Reading a nanobody interface, swap by swap

A glutamate places its negative charge at one edge of a largely hydrophobic site on A-type ATP synthase subunit F, from a Candidatus Bathyarchaeota archaeon. Helices, strands and loops all contribute to this site, and the binder is a nanobody.

Target sequence: MGKIAIVADQDTAMLFKLGGIRHTYAVRSQEEVEKVIKEIVEGGDFSVLILMERFAEVVQPLLTRMMKTQKYPIAITIPDRKGPIEKEVDPVFEIIKEALGVELKIKKKG

Starting nanobody: QVQLVESGGGVVQTGDSLMLSCTVSGHISSTYVVGWFRQTPRKQREFVAAIRWSSTYAIYGNSVKGRFTVSRDNAKNMVYLRMNSLKPEDTAVYFCAVNLRRILQWPQEEIYNYWGQGTQVTVSS

The two are predicted to dock like this:
């Protein structure tokens, strides 16, 4: 089972780190997002990459160019945070569970 | 639960245009992505194009970029693939599919949950 990474704003990244996600990346700019995504795709054994939805338009073209035959990591977005951090975690956790289910299906085929 | 039905396939000549339709029925969310794939008898399924239900953002396979356009009409629950400057190598069965998750790797067929039955497009010389 490969690693899970999350790329988010400082507060969201901290929340998931406290929740047990070992590889959290706090980013503040488009340039930081692109740099971190390249590191995660090229350098790690990541199975799942989680990112804030607002980064999707920057990240999606990059992933398309980088991942010609590479099927991992599976990149999935979570909604941008709109309220208290505590209330946002449960819906995001369900999204992460769903991503892990897709990863298993890809591994069974490969 | 989502169902997809393709239509608009047929036989055309090199250089012609053709528009395929994908009728999407069932519950549809703004986060869904509809993709077009094509299959020839001797090759694995190839990604053609995809579009998010809630936006105009689309991505295209390299072999069709600049010639094909994907679009949607949410009021009619339809996604379209307009194919211009058709070539014999575009001959295939075309499928539409929907990704119900928030996954960004739209070219990966494994992320798509439901598939249509396909429509044949044949481009003669």
């Amino acid at each position: 089972m490969g690693k899970i990474a999350i790329v988010a704003d400082q507060d969201t990244a901290m929340l998931f780190k406290l929740g047990g996600i070992r590889h959290t990346y706090a980013v503040r700019s488009q340039e930081e997002v692109e740099k971190v995504i390249k590191e995660i795709v090229e350098g790690g054994d990541f199975s799942v990459l989680i990112l804030m939805e607002r980064f999707a338009e920057v990240v999606q073209p990059l992933l398309t160019r980088m991942m010609k035959t590479q099927k991992y990591p599976i990149a999935i977005t979570i909604p941008d945070r709109k309220g208290p951090i505590e209330k946002e975690v449960d819906p995001v956790f369900e999204i992460i569970k769903e991503a892990l289910g897709v990863e298993l299906k890809i591994k069974k085929k490969g | 639960q989502v169902q997809l039905v393709e239509s608009g396939g047929g036989v055309v000549q090199t250089g012609d245009s053709l528009m395929l339709s994908c009728t999407v029925s069932g519950h549809i969310s703004s986060t869904y992505v509809v993709g077009w794939f094509r299959q020839t008898p001797r090759k694995q399924r190839e990604f053609v194009a995809a579009i998010r239900w809630s936006s105009t953002y689309a991505i295209y396979g390299n072999s069709v970029k600049g010639r094909f356009t994907v679009s949607r009409d949410n009021a009619k629950n339809m996604v379209y693939l307009r194919m211009n400057s058709l070539k014999p190598e575009d001959t295939a069965v075309y499928f539409c599919a929907v990704n119900l998750r928030r996954i960004l790797q739209w070219p990966q067929e494994e992320i798509y949950n439901y598939w249509g039955q396909g429509t044949q497009v044949t481009v003669s010389s």

Every structure and binding effect described here comes from computation, and none has been measured. Residues are numbered sequentially along each chain, without an antibody numbering scheme.

The glutamate is target E53. The nanobody approaches mainly with its CDR3 loop, which runs beside the target strand from I74 to I78, while CDR2 lies near the helix bearing target Q60. Each step makes swaps in the nanobody and is compared with the parent, the best design so far.

1. What does I59N/R102S do? Prediction: computed binding goes down sharply, and no reliable pose emerges. In the parent, binder R102 in CDR3 forms a salt bridge with target E53, hydrogen-bonds backbone to backbone with T77 and rests against T77 and P79. Serine lacks that reach and charge. Binder I59 in CDR2 only grazes target T64, so R102S is the likelier cause.

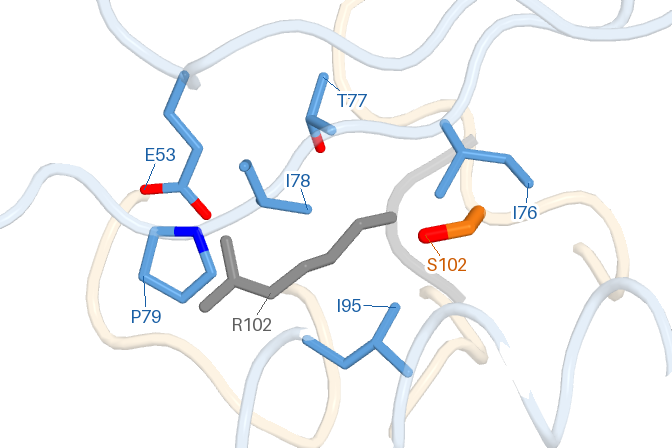
R102S beside target E53, T77 and P79, with the old side chain gray, the new one orange and target residues blue. Dashes in these pictures mark polar contacts in a single prediction; the text goes by what most predictions agree on, which may be fewer bonds.

2. How does Y57K/I103L compare? Prediction: it ranks worse. Binder Y57 in CDR2 leans on target Q60, whereas lysine only brushes target E57. In CDR3, I103 touches hydrophobic target residues I74, I76 and V102, and leucine loses I74. New hydrogen bonds from binder S55 to target E57 and binder W106 to target Q60 apparently do not make up for the lost packing.

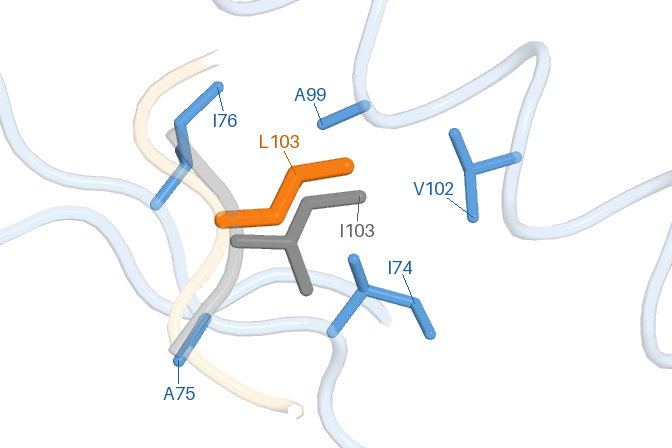
I103L with target I74, I76 and V102.

3. What happens with Y57Q/L104F? Prediction: this is a far poorer predicted binder, with no dependable placement. Binder L104 in CDR3 nestles among target L51, A56, Q60, L63, A75 and T77, while its backbone hydrogen-bonds to Q60 and A75. Phenylalanine may be too bulky there, though glutamine also removes the Y57 ring from target Q60.

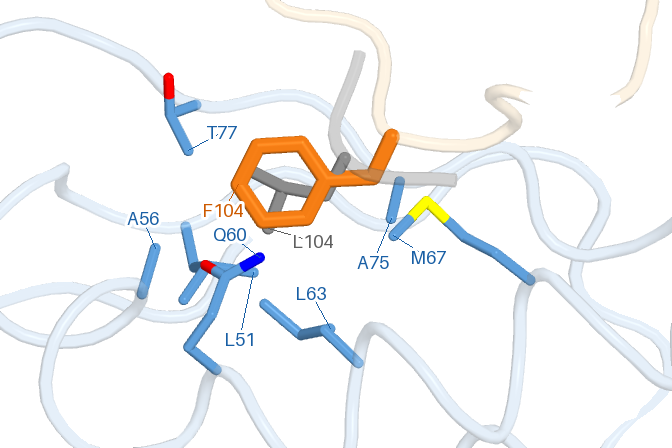
L104F among target L51, A56, Q60, L63 and A75.

4. And R102Y/L104F? Prediction: the pair is computed to be strongly unfavorable, and the pose is uncertain. Tyrosine cannot form the salt bridge to target E53, and phenylalanine again takes leucine's enclosed position. Either could be responsible.

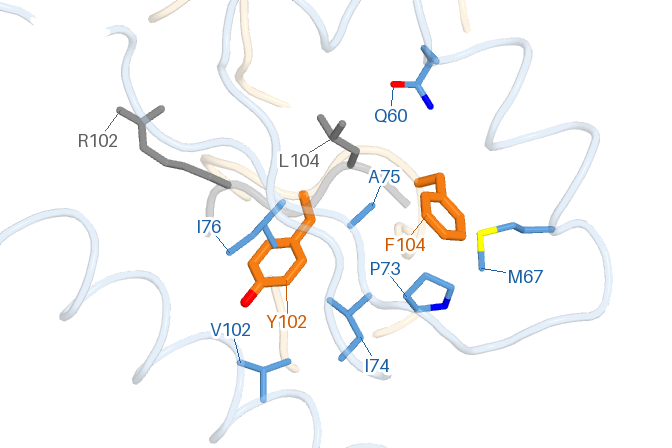
L104F and R102Y, with target Q60, I74, A75 and I76.

5. Where does I103F/W106H lead? Prediction: it ranks far worse, without a trustworthy model of the complex. A larger ring replaces the isoleucine facing target I74, I76 and V102, and a smaller, more polar one replaces the CDR3 tryptophan lying against target Q60. Their effects cannot be separated.

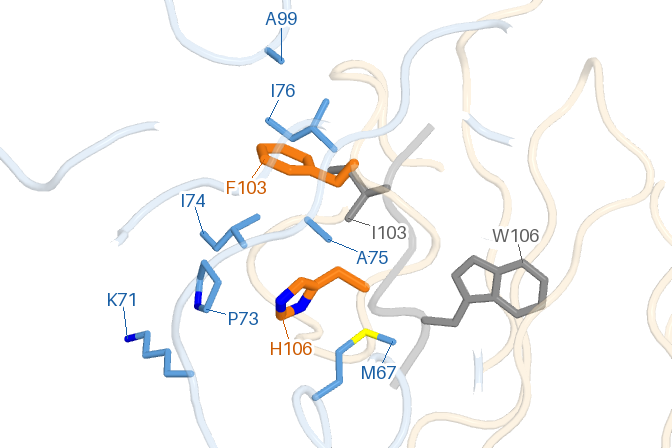
I103F and W106H near target P73, I74 and I76.

6. What is the effect of R102K/Q105M? Prediction: computed binding goes down steeply, leaving the pose unresolved. Lysine keeps the positive charge but lacks arginine's broad, flat tip. Binder Q105 in CDR3 hydrogen-bonds to the backbone of target P73 and A75, and methionine has no side-chain amide to do this.

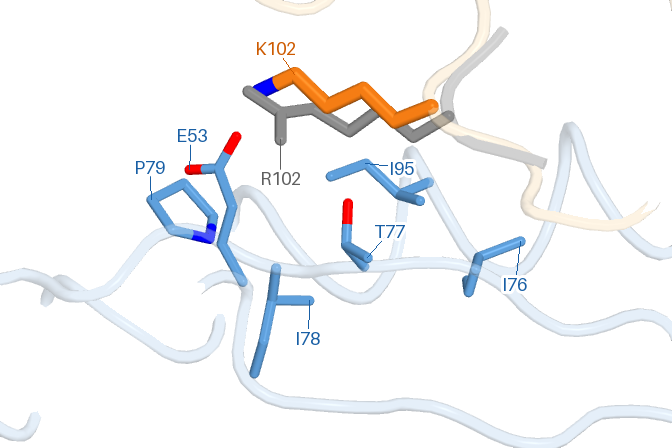
R102K with target E53, T77 and P79.

7. How does R102L/W106I/Q108D fare? Prediction: it is predicted to diminish binding greatly, and no clear pose is found. The swaps remove the charge facing target E53 and the ring on target Q60. Binder Q108 in CDR3 hydrogen-bonds to the backbone of target K71, which the shorter, acidic aspartate may be unable to do.

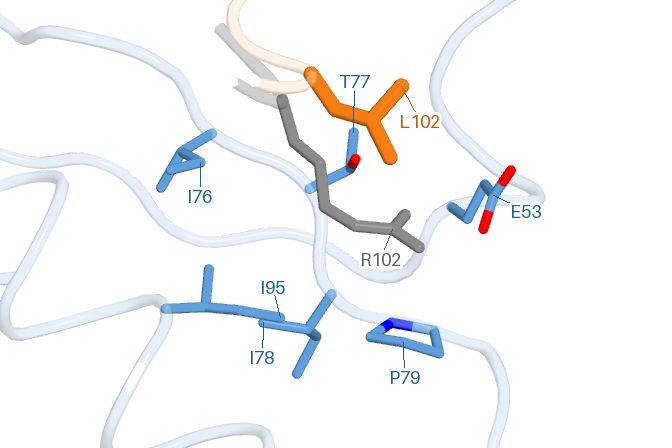
R102L laid onto the parent's pose, beside target E53, T77 and P79.

8. What about R102L/Q105F? Prediction: the variant ranks much worse and cannot be placed with confidence. Both new side chains are nonpolar, so neither can supply the original polar links, to target E53 and to the backbone of target P73 and A75. Added hydrophobic surface seems a poor substitute.

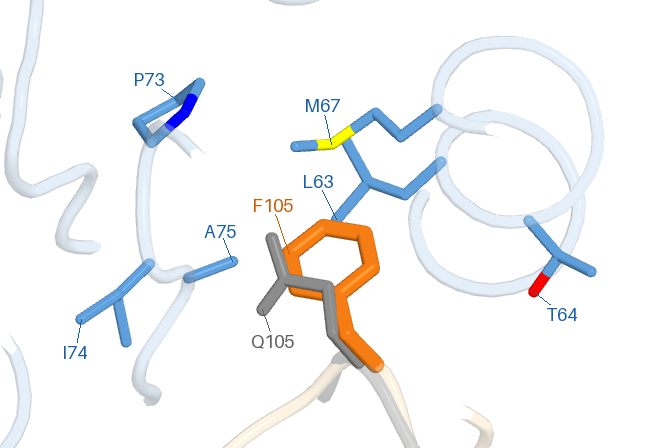
Q105F laid onto the parent's pose, near target P73, I74 and A75.

9. What comes of R101S/Q105N? Prediction: computed binding goes up, and this design becomes the parent. Binder R101 in CDR3 lies against target E98 and V102 but also near the positive target K105. Serine only skims E98 and may relieve that repulsion. Asparagine, a shorter amide, keeps the hydrogen bonds to the backbone of target P73 and A75 and still touches I74. Neither swap can take sole credit.

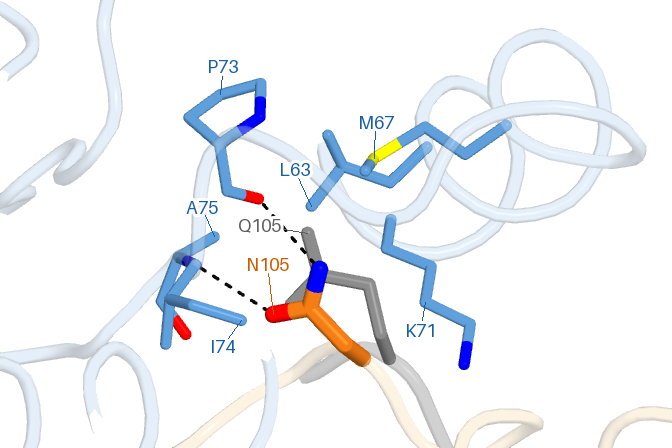
Q105N beside target P73, I74 and A75.

10. How does L104S/W106F/P107L rank? Prediction: far worse, with a shifted pose. Serine contacts target M67 and A75 but gives up L51, A56, L63 and T77. Phenylalanine stays on target Q60 without the hydrogen bond that tryptophan makes in this parent, and position 107 loses a faint contact with target T64. Binder R102 also loses target E53 and T77, suggesting that the loop's contacts depend on one another.

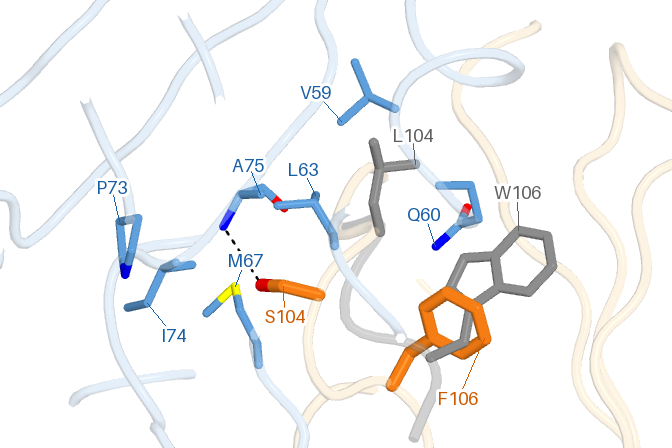
L104S and W106F with target Q60, L63, M67 and A75.

11. What does L100S/S101R bring? Prediction: it is a poorer predicted binder. Binder L100 in CDR3 has no lasting target contact, and serine only grazes target T77. The restored R101 hydrogen-bonds to target T77 and touches I95, but the pose moves. Binder S29 and T31 reach target E53, while binder Y57 and I59 leave target Q60, P61 and T64, an exchange that appears costly.

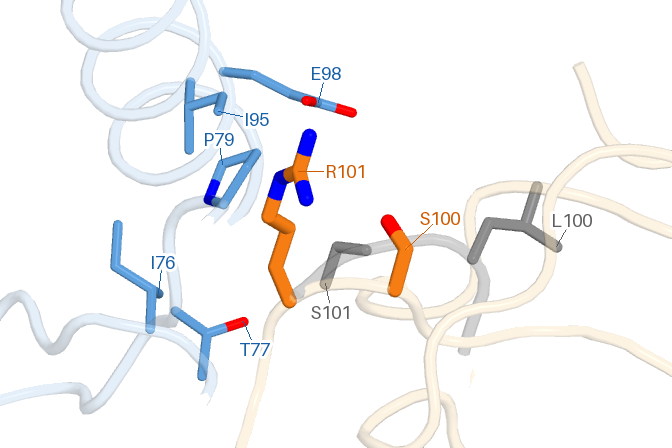
S101R and L100S near target T77, I95 and E98.

12. And R102K/Q108K? Prediction: these swaps are computed to be very unfavorable. K102 keeps the salt bridge to target E53 and the backbone bond to T77, but loses arginine's packing against I76, T77 and P79. Binder K108 trades target K71 for Q70 and I106, and brings positive charge to a lysine-rich region. Charge alone may not be enough at binder position 102, although either swap could explain the drop.

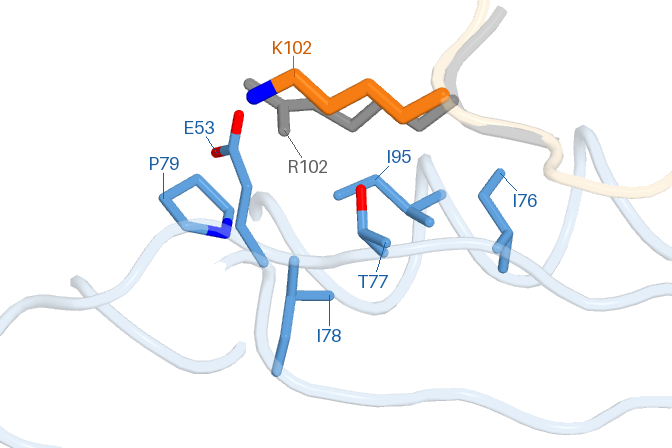
R102K beside target E53, I76, T77 and P79.

13. What follows from R52S/L100S/S101R? Prediction: the trio is predicted to boost binding, and it becomes the parent. Binder R101 now rests on target V102, binder Y57 gains a hydrogen bond to target Q60, and binder L104 reaches target V59. Only R52S, in CDR2, separates this from step 11, so it makes the difference in this background. Yet neither residue at 52 holds a target contact, nor does either at 100. The effect may be indirect, perhaps through loop shape.

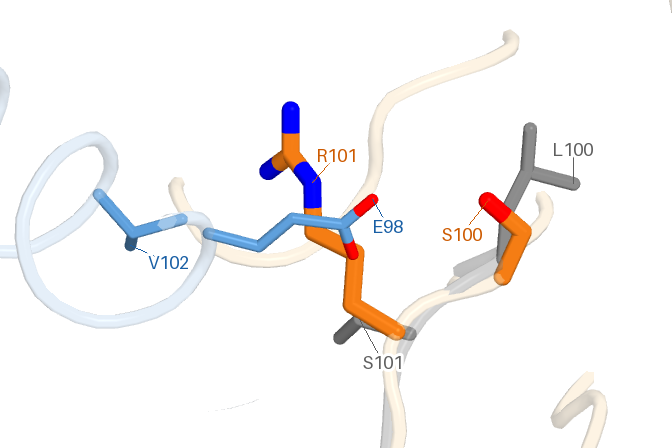
S101R and L100S with target E98 and V102.

14. How does R102W/L104I/P107V compare? Prediction: computed binding goes down a long way. Tryptophan only brushes target A75 and I76, abandoning arginine's links to E53, T77, P79 and I95. Isoleucine touches target L63 and A75 but loses leucine's other contacts and its backbone hydrogen bonds, perhaps because it branches closer to the main chain. V107 makes no lasting contact.

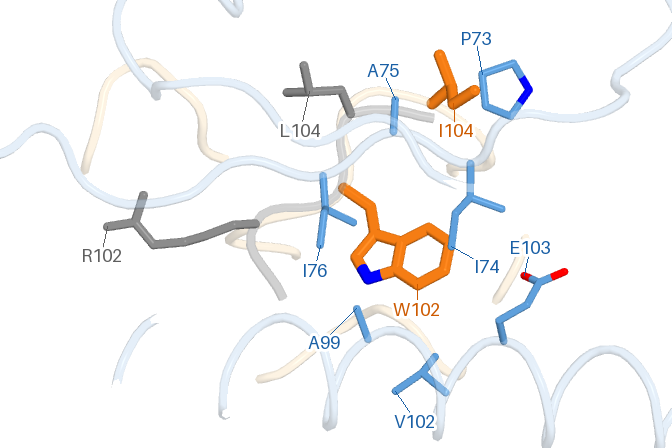
L104I and R102W near target I74, A75 and I76.

15. What happens with Y57W/R101L/I103P? Prediction: it ranks much worse, and its position on the target is uncertain. Tryptophan lacks the tyrosine hydroxyl, a possible partner for target Q60, and leucine replaces the arginine on target V102. Proline, in place of the isoleucine on target I74 and V102, could distort the backbone between binder R102 and L104.

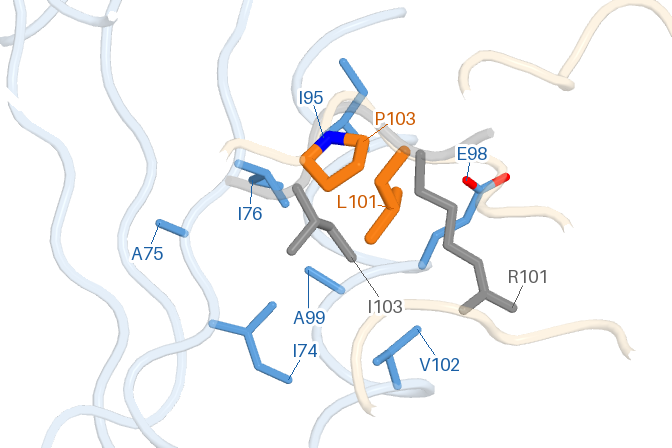
R101L and I103P with target I74, I76, E98 and V102.

16. What does R101S/N105T do? Prediction: the pair is predicted to diminish binding severely, with no reliable pose. Binder S101 is tolerated in step 9, which casts suspicion on threonine, though the background differs. Threonine is polar but has no amide, and may fail to reach the backbone of target P73 and A75.

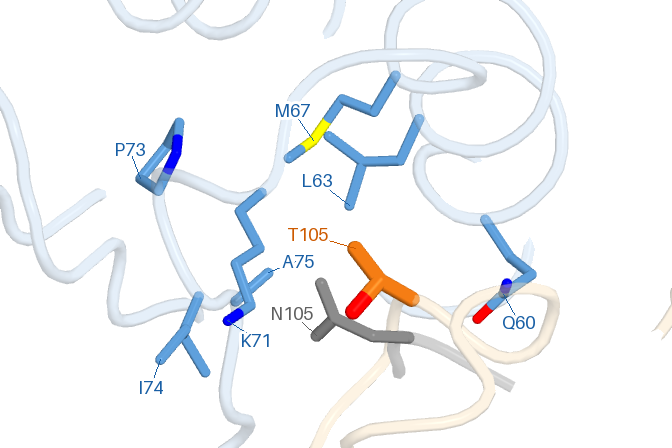
N105T beside target P73, I74 and A75.

17. Where does L104S/I111L lead? Prediction: to a much poorer predicted binder whose pose remains unsettled. Binder I111 in CDR3 has only a glancing contact with target V102, and leucine is a mild change. The likelier cause is serine, too small and polar to fill the space among target L51, A56 and V59.

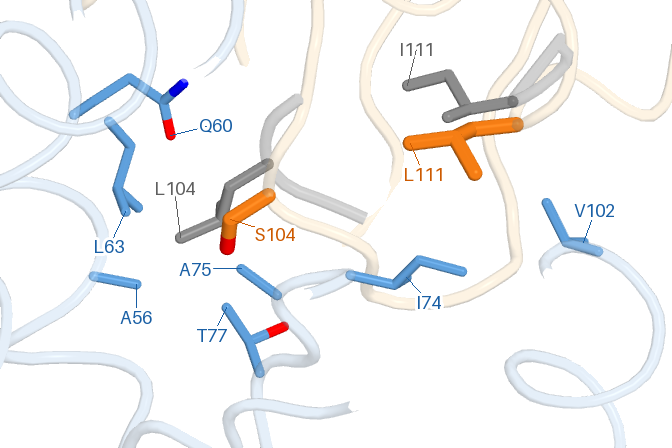
L104S and I111L with target A56, Q60, A75 and V102.

18. How does I103F/Q108W/E110S fare? Prediction: it ranks worse. F103 keeps target I74 and V102 and adds I76 and A99, while W108 spreads over target K71, I74 and I106. However, W108 loses the hydrogen bond to the K71 backbone, and S110 drops the salt bridges that binder E110 forms with target K71 and K109. Binder Y57 also loses its hydrogen bond to target Q60. The extra packing seems not to repay these polar losses.

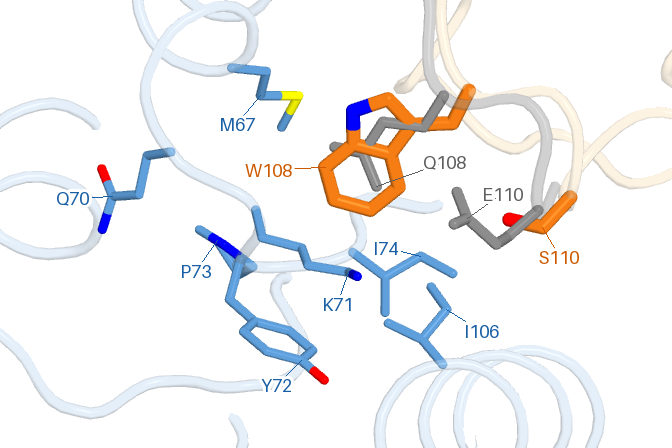
Q108W and E110S with target K71, I74 and I106.

The best design overall comes from step 13. It carries R52S/L100S/Q105N, with position 101 back at its original arginine. It ranks far better than the start, and its predicted interface is confident.

Final nanobody: QVQLVESGGGVVQTGDSLMLSCTVSGHISSTYVVGWFRQTPRKQREFVAAISWSSTYAIYGNSVKGRFTVSRDNAKNMVYLRMNSLKPEDTAVYFCAVNSRRILNWPQEEIYNYWGQGTQVTVSS

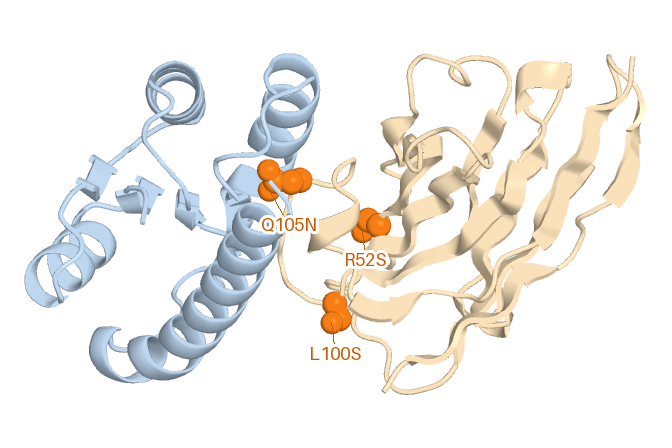
The whole final complex, with the target pale blue, the binder pale orange and side chains that differ from the start as orange spheres.

The predictions favor a CDR3 that hydrogen-bonds along the target strand and fits closely beside it. At binder position 102 they favor arginine, which pairs with target E53 while lying against T77, P79 and I95. They favor isoleucine at 103 for target I74 and V102, leucine at 104 for the hollow around target L51, A56 and V59, and an amide at 105, asparagine in the best design, for the backbone of target P73 and A75.

Around this core, binder Y57 and W106 cover target Q60, binder Q108 bonds to the backbone of target K71, and binder E109 and E110 offer negative charge to target K109, with E110 also reaching K71. Away from direct contact, serine at binder 52 is favored alongside S100 and R101.

The modelled results argue against replacing binder R102, even with lysine, changing the size or branching of L104, removing the amide at 105, or trading polar links for bulk. Because every step combines swaps, these preferences are inferences from recurring patterns.